Side-chain requirements of a nanobody designed against an Fe(II)-dependent oxygenase

The target is an Fe(II)-dependent oxygenase superfamily protein from Pseudomonadota, and the binder is a 123-residue nanobody (VHH).

Target sequence: MIVSFENILTPEELATMRRQLLEAEWARGISAGPQARQVKKNLQIPEQSPVLRDMRTIVMRALNRTPEVMSAVLPLKIIPPNFNRYTVEDSHYGKHIDSTLRPLPDGSYLRTDVSATLFLSDPDEYEGGELKITDTFGEQTVKLSAGSLITYPSGSLHEVTAVTSGERLGCYMFMQSLIRDTEKRRLLYEMDTSLRRLRSEQGEAHHELVALTGTYNNLVRMWSEC

Starting nanobody sequence: QLQLQESGPGLVKPSETLSLTCTVSGGSISAGGYEWGWIRQPPGKGLEWIGHIFLFGYPDYNPSLENRVTISVDTSKNQFSLKLSSVTAADTAVYYCARRDSGNSDPLEADVRGQGTLVTVSS

A model of the two together, with the target as the first chain:
Amino acid sequence: MIVSFENILTPEELATMRRQLLEAEWARGISAGPQARQVKKNLQIPEQSPVLRDMRTIVMRALNRTPEVMSAVLPLKIIPPNFNRYTVEDSHYGKHIDSTLRPLPDGSYLRTDVSATLFLSDPDEYEGGELKITDTFGEQTVKLSAGSLITYPSGSLHEVTAVTSGERLGCYMFMQSLIRDTEKRRLLYEMDTSLRRLRSEQGEAHHELVALTGTYNNLVRMWSEC
Amino acid sequence: QLQLQESGPGLVKPSETLSLTCTVSGGSISAGGYEWGWIRQPPGKGLEWIGHIFLFGYPDYNPSLENRVTISVDTSKNQFSLKLSSVTAADTAVYYCARRDSGNSDPLEADVRGQGTLVTVSS
Repeated sequence: MIVSFENILTPEELATMRRQLLEAEWARGISAGPQARQVKKNLQIPEQSPVLRDMRTIVMRALNRTPEVMSAVLPLKIIPPNFNRYTVEDSHYGKHIDSTLRPLPDGSYLRTDVSATLFLSDPDEYEGGELKITDTFGEQTVKLSAGSLITYPSGSLHEVTAVTSGERLGCYMFMQSLIRDTEKRRLLYEMDTSLRRLRSEQGEAHHELVALTGTYNNLVRMWSEC
Repeated sequence: QLQLQESGPGLVKPSETLSLTCTVSGGSISAGGYEWGWIRQPPGKGLEWIGHIFLFGYPDYNPSLENRVTISVDTSKNQFSLKLSSVTAADTAVYYCARRDSGNSDPLEADVRGQGTLVTVSS
């Protein structure tokens, strides 16, 4: 399940993030292992950078006020967001699947269910730098406007194609969902989307919508893993 | 409407952990679009932001306190809490729990605030 969300950042938030991140110090991205080192060539913000606190706060606030993202992901835990930059020199991230388990600062682990990219550059600011996501139904190429988010299964094969001109600034994050199974998560998202549309058309007190909302909540209860 | 009430010990010994709970009534702590946090006012001084927590349990702490602070949420009790470890006399203050609208970036801003509770750190 691949879902995009337009303009989750305000124009002021986007301008602040772009200014502060471009003025920050960047380092060549750290690879998770020898094969990742062979396919990854980008820049990342070091974990100890003082810029991360305020930038992470902006991202978390944007997610916190975007109920459609909550519906699509059903998040339980999040790895603190970090930032990458693709340039002509450090230009790509070859095909890979994201890591299955990641340590959290408190010593517990996060199972990566959903990966997300928040675009911080507009498509016309760079050439290449496309996010390509492969699934059983084929390949989707993604290059969203600045301030827009895409979510996709962490188990999906994906890449960032080589940037050949300009720079691609982005935020990446990993989330554990209440719902491990991608297909169950898709069904819940589609059901919730339909319920939201019907509520806007029929009114929230409509008795069949109350009943169906109850069914939705019971499916979440039955399928959640905490 | 929505109300916040602090509770916890008013006296804490040096080097121990200060522990406070905020009970939310008239609304749900699980409502999106809000952040839940703590501020304090030492005697004769201005307000100091301690930290807040987002949906998902992601915290944001004042850097000067982050090594000693834990903020937690218990959605089943409609409560959130503060733990401040290794306290000294400098931690004596009136402590307030607060709700903040996620559209506002001021860490001291609160659209709902508790009455405050004095915590004294003393032998």

Residues are numbered sequentially along each chain, with no antibody numbering scheme. The target site combines a largely basic helical surface (Arg53, Arg56, Thr57, Met60, Arg61, Asn64, Arg65 and Met70) with a stretch of loop and strand from Pro75 to Pro80. In the starting design, CDR2 lays Phe54, Phe56 and Tyr58 around target Met60, and all three CDRs hydrogen-bond to target Asn64. The structures and binding effects described here, however plausible, are computed and not measured.

1. The F54R variant is predicted to engage the target far less strongly than the starting design. Binder Phe54 rests against target Met60, Arg61 and Asn64, whereas the arginine variant cannot be placed reliably on the target. A likely reason is that the change removes a nonpolar surface from Met60 and brings a positive charge beside Arg61. The starting design remains the current lead.

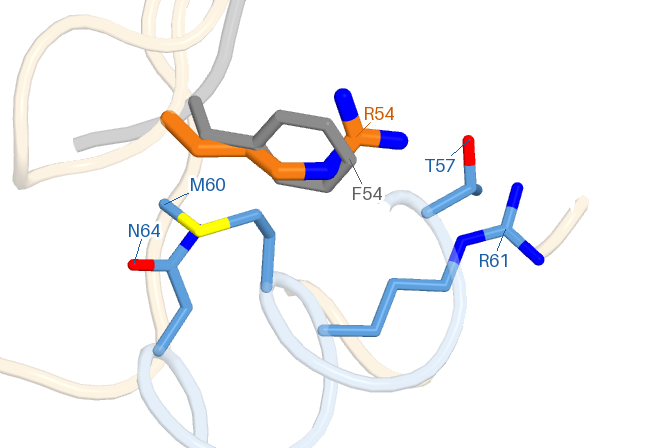
F54R is shown near target Thr57, Met60, Arg61 and Asn64, with the old side chain gray, the new one orange and target residues blue. Here and below, any dashes link polar atoms that lie close in one sampled model; some don't hold up in repeat predictions, and the text doesn't count them.

2. In mutant F56G, predicted binding is enhanced. Binder Phe56 contacts target Met60, Met70, Pro75 and Ile78; glycine gives up the ring and instead forms a main-chain hydrogen bond with the backbone of Ile78. Neighbouring binder Leu55 also gains contact with target Met60, Leu63 and Asn64. Removing the bulky group apparently lets the loop settle against the strand, and F56G is carried forward.

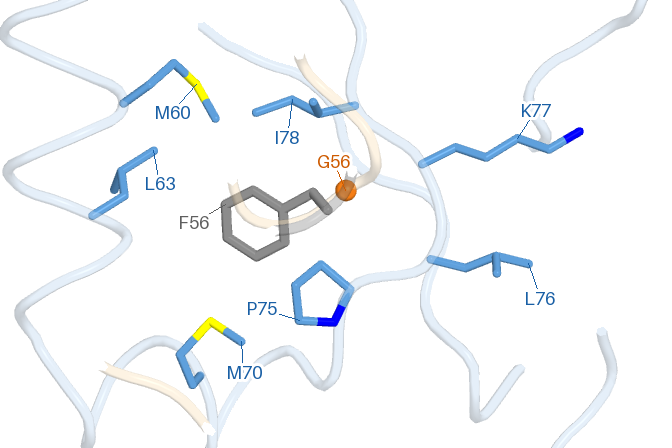
F56G is shown with target Met60, Leu63, Met70 and the segment from Pro75 to Ile78.

3. S102W is computed to be strongly unfavorable. Ser102, in the binder's CDR3, hydrogen-bonds to target Asn64 and lies against both Asn64 and Arg65. With tryptophan, no convincing binding mode emerges. The indole probably cannot fit where the small hydroxyl meets the helix, and serine is retained.

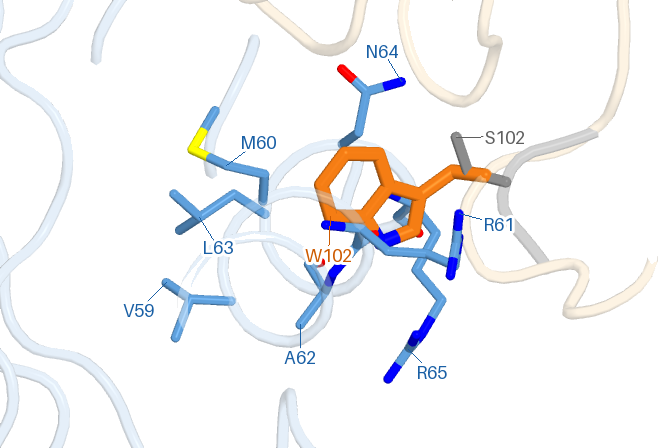
S102W is laid onto the earlier design's pose, beside target residues Val59 to Arg65.

4. The F54I/L55I variant's modelled grip on the target is far looser than the current lead's. Binder Phe54 covers target Met60, Arg61 and Asn64, while Leu55 reaches Met60, Leu63, Asn64, Met70 and Pro75. The variant has no dependable docked arrangement. Adjacent β-branched residues may constrain this closely fitted loop, but this variant alone cannot assign the loss to either change. The pair is discarded.

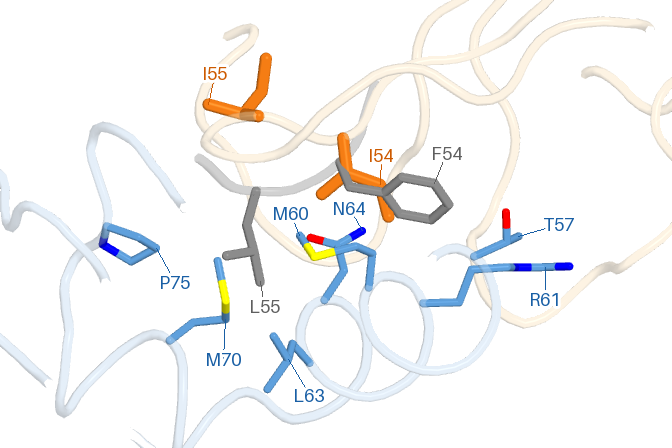
F54I/L55I is shown with target Met60, Arg61, Leu63, Asn64, Met70 and Pro75.

5. The complex with the G32N/D60S variant is predicted to be less tight than that with the current lead. In CDR1, Asn32 contacts target Met70, which glycine only grazes. In CDR2, Ser60 hydrogen-bonds to target Thr57, replacing the salt bridge from Asp60 to target Arg53. Binder Leu55 also loses its packing against target Met60, Leu63 and Asn64. These losses plausibly outweigh the gains, and neither change is kept.

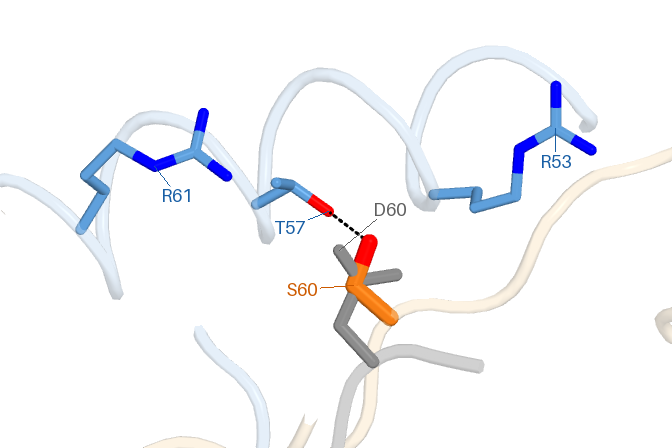
D60S is shown with target Arg53, Thr57 and Arg61.

6. The F54I/P59T variant is expected to engage the target more strongly than the current lead. Binder Ile54 keeps the contacts of phenylalanine with target Met60, Arg61 and Asn64 and adds a backbone hydrogen bond to Asn64. Binder Gly33 gains a similar bond to Asn64, while Leu55 loses its own. Neither proline nor threonine at binder position 59 contacts the target consistently, although an effect on loop shape is possible, so the credit cannot be divided. Both changes are carried forward. Since isoleucine is accommodated here, the loss in variant 4 may stem from L55I or from that particular pairing.

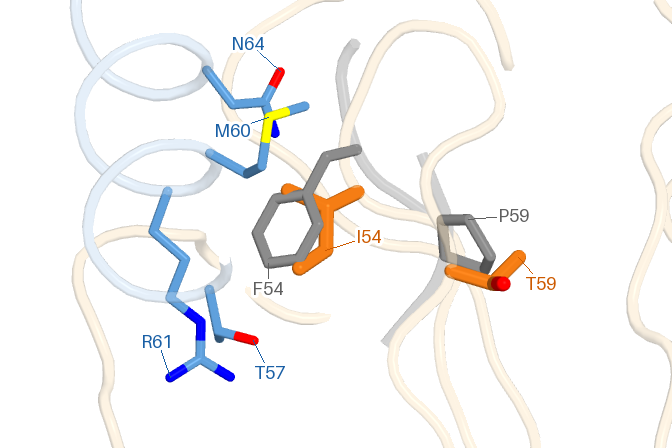
F54I/P59T is shown with target Thr57, Met60, Arg61 and Asn64.

7. In mutant G33Y/Y61F, predicted binding is greatly diminished. Binder Gly33 holds target Asn64 through main-chain hydrogen bonds, whereas binder Tyr61 only brushes target Arg53. The variant yields no trustworthy complex. A large ring at position 33 could prevent CDR1 from approaching the helix, which makes G33Y the likelier cause, though it is not tested alone. The current lead stands.

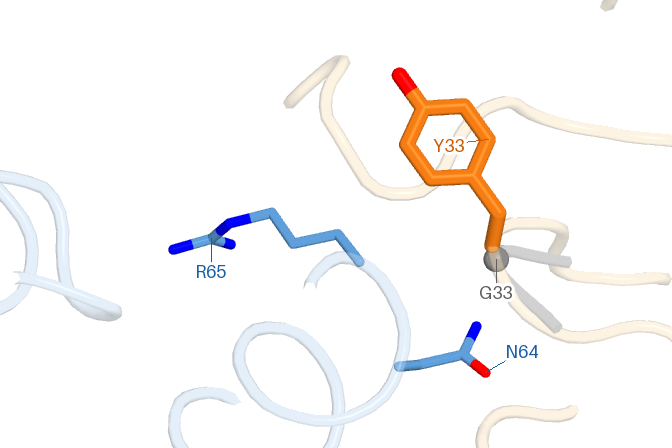
G33Y is shown with target Asn64 and Arg65.

8. I54D/Y58L is predicted to be highly unfavorable. Binder Ile54 and Tyr58 both lie on target Met60, with the tyrosine extending to target Arg56 and Pro80. After the changes, the nanobody's position becomes uncertain. Burying a carboxylate against methionine is generally costly, and leucine lacks the reach of tyrosine, so either change could contribute. Neither is adopted.

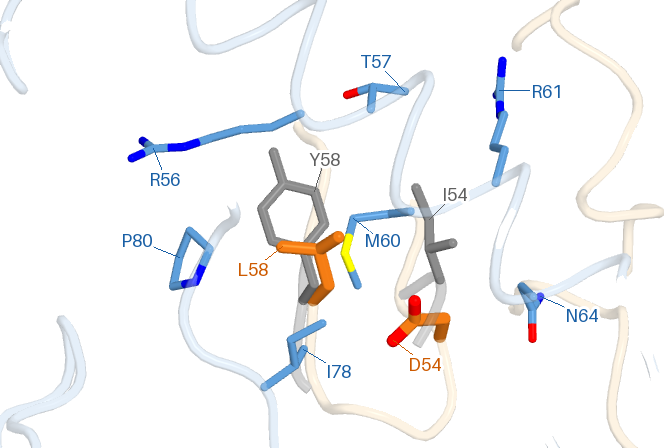
I54D/Y58L is laid onto the earlier design's pose, near target Arg56, Met60, Arg61, Asn64 and Pro80.

9. The S105P variant's computed grip is about as tight as before. Ser105 in CDR3 makes only glancing contact with target Arg61, and proline makes no persistent contact. The position appears peripheral enough to tolerate a stiffer backbone without benefiting from it. The current lead keeps serine.

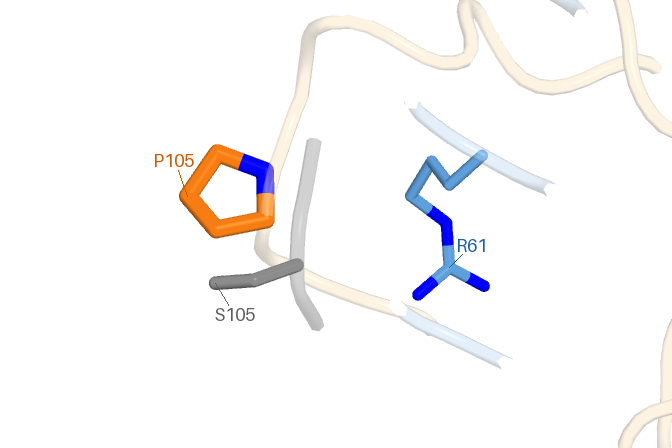
S105P is shown with target Arg61.

10. The complex with the E35I/L55V variant is modelled as far less tight than that with the current lead. Binder Glu35 lies against target Arg61 and forms a salt bridge with it, while Leu55 contacts target Met60, Leu63, Asn64 and Met70. No reliable interface is found for the variant. Isoleucine cannot compensate the charge of Arg61, which also sits near binder Arg100, and this may explain the loss, although the shorter side chain at 55 is not tested separately. The pair is rejected.

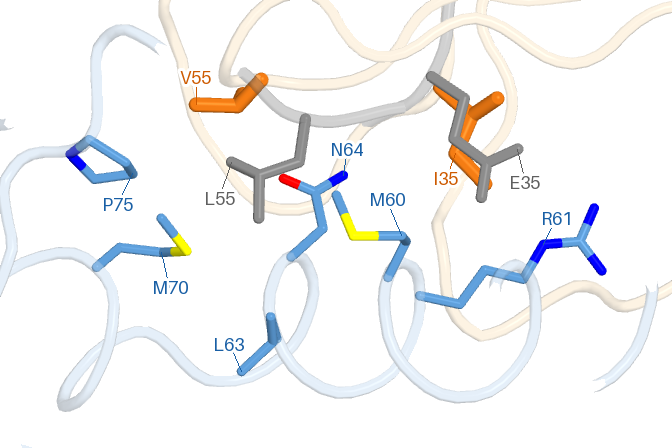
E35I/L55V is laid onto the earlier design's pose, near target Met60, Arg61, Leu63, Asn64 and Met70.

11. The L55V/G103S variant is predicted to engage the target more strongly than the current lead. Binder Val55 retains target Met60, Asn64 and Met70 but exchanges Leu63 for Ile78, the strand residue already bonded to binder Gly56. In CDR3, Ser103 skims target Arg65 much as glycine does. The contacts suggest a better fit for valine, without excluding a role for serine, and both changes are carried forward. The result also points to E35I as the main liability in variant 10.

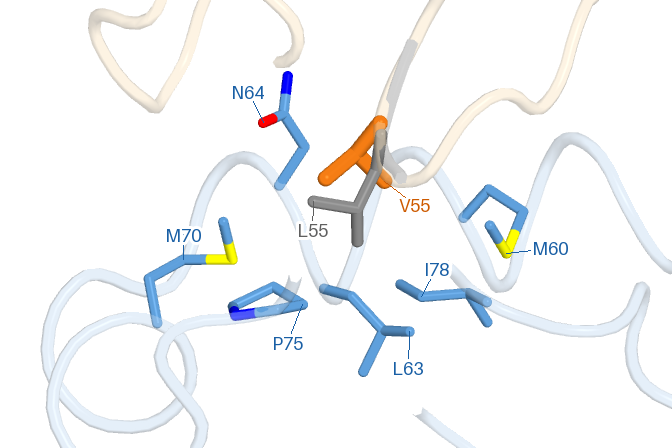
L55V is shown with target Met60, Leu63, Asn64, Met70, Pro75 and Ile78.

12. In mutant I29V/S105P, predicted binding is essentially preserved. Binder position 29, in CDR1, has no lasting target contact with either side chain, and Pro105 again gives up a marginal contact with target Arg61. A backbone hydrogen bond appears from binder Tyr61 to target Arg53 but brings no evident advantage. Neither change is retained.

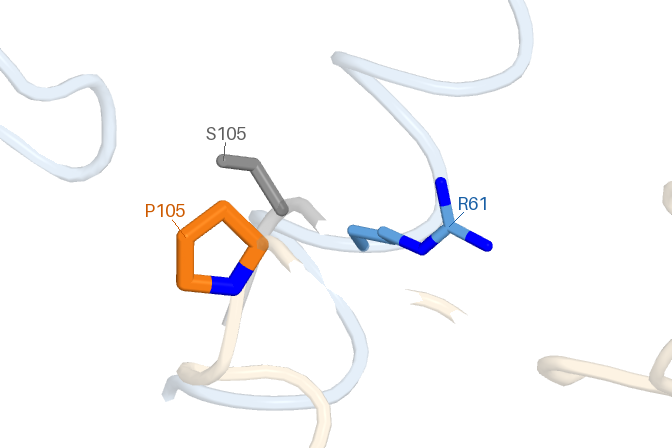
The S105P change of this variant is shown beside target Arg61.

13. E35R/I54L is computed to be very unfavorable. The current lead pairs Glu35 with target Arg61 and seats Ile54 on target Met60, Arg61 and Asn64; the variant has no well-defined placement. Charge reversal would cluster binder Arg35 and Arg100 with target Arg61, an explanation consistent with variant 10. The altered branching at position 54 may also matter, and both changes are dropped.

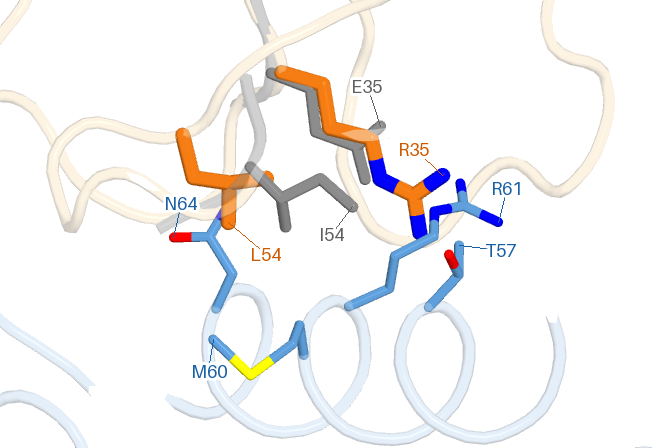
E35R/I54L is laid onto the earlier design's pose, near target Thr57, Met60, Arg61 and Asn64.

14. The G32P/N104S variant's expected grip is neither appreciably tighter nor looser than before. Binder Gly32 scarcely reaches target Asn64, whereas proline rests on target Met70. In CDR3, Ser104 forms a backbone hydrogen bond to target Arg61, which asparagine only grazes. The contacts do not explain why these additions yield no gain, and the current lead is unchanged.

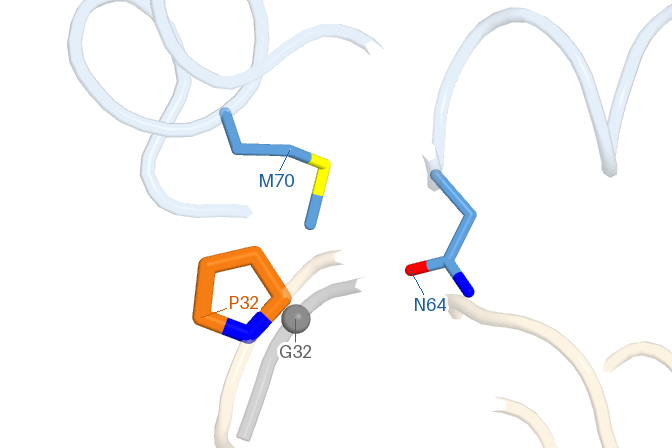
G32P is shown with target Asn64 and Met70.

15. The complex with the S105P/L108F variant is predicted to be about as tight as that with the current lead. Binder Pro105 loses the faint contact with target Arg61, and neither leucine nor phenylalanine at position 108 engages the target steadily. This part of CDR3 seems to lie outside the working interface, where extra nonpolar surface has little to meet. The changes are not kept.

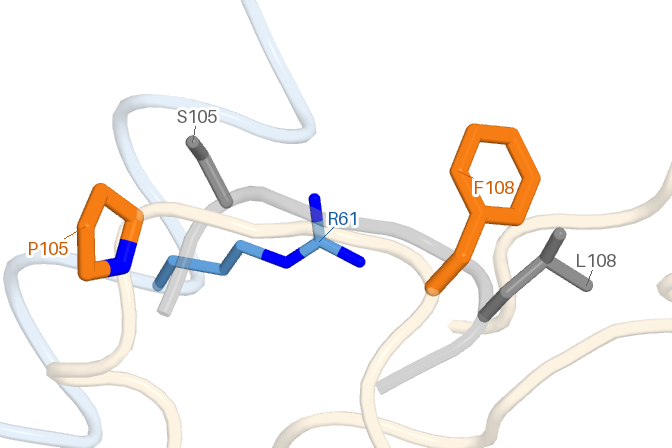
S105P/L108F is shown with target Arg61.

The best design overall is variant 11, which carries F54I/L55V/F56G/P59T/G103S. Its predicted binding is far better than that of the starting nanobody, and its interface is modelled with moderate confidence.

Final nanobody sequence: QLQLQESGPGLVKPSETLSLTCTVSGGSISAGGYEWGWIRQPPGKGLEWIGHIIVGGYTDYNPSLENRVTISVDTSKNQFSLKLSSVTAADTAVYYCARRDSSNSDPLEADVRGQGTLVTVSS

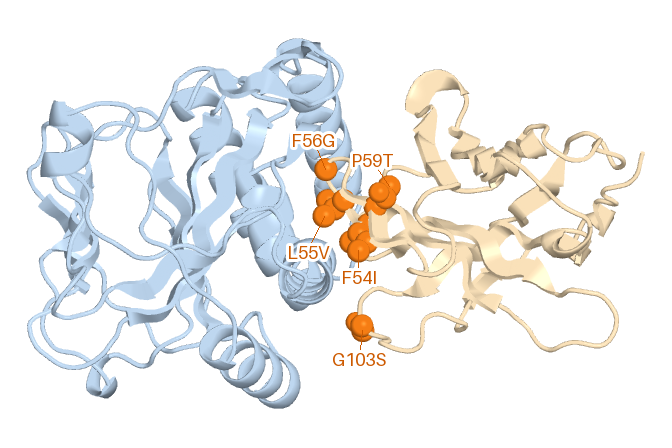
The final complex is shown with the target pale blue, the binder pale orange and the side chains that differ from the start as orange spheres.

The predictions favor a compact, nonpolar CDR2 surface around target Met60. Binder position 54 suits a hydrophobic residue, isoleucine in the best design, while valine at 55 spans target Met60, Met70 and Ile78. Glycine at 56 permits backbone pairing with Ile78, and Tyr58 covers target Arg56, Met60 and Pro80. Small residues at binder positions 33 and 102 support the hydrogen bonds around target Asn64, to which the backbones of Tyr34 and Ile54 also contribute.

Acidic partners suit the target's arginines: binder Glu35 pairs with Arg61, and in the final model framework Glu66 pairs with Arg53 while Asp60 rests on target Thr57. The predictions argue against arginine at binder position 54 and tryptophan at 102. Less directly, because the evidence comes from paired changes, they also argue against bulk at 33, loss of the acid at 35, isoleucine at both 54 and 55, and aspartate at 54 together with leucine at 58. The changes examined at positions 29, 104, 105 and 108 offer no predicted advantage.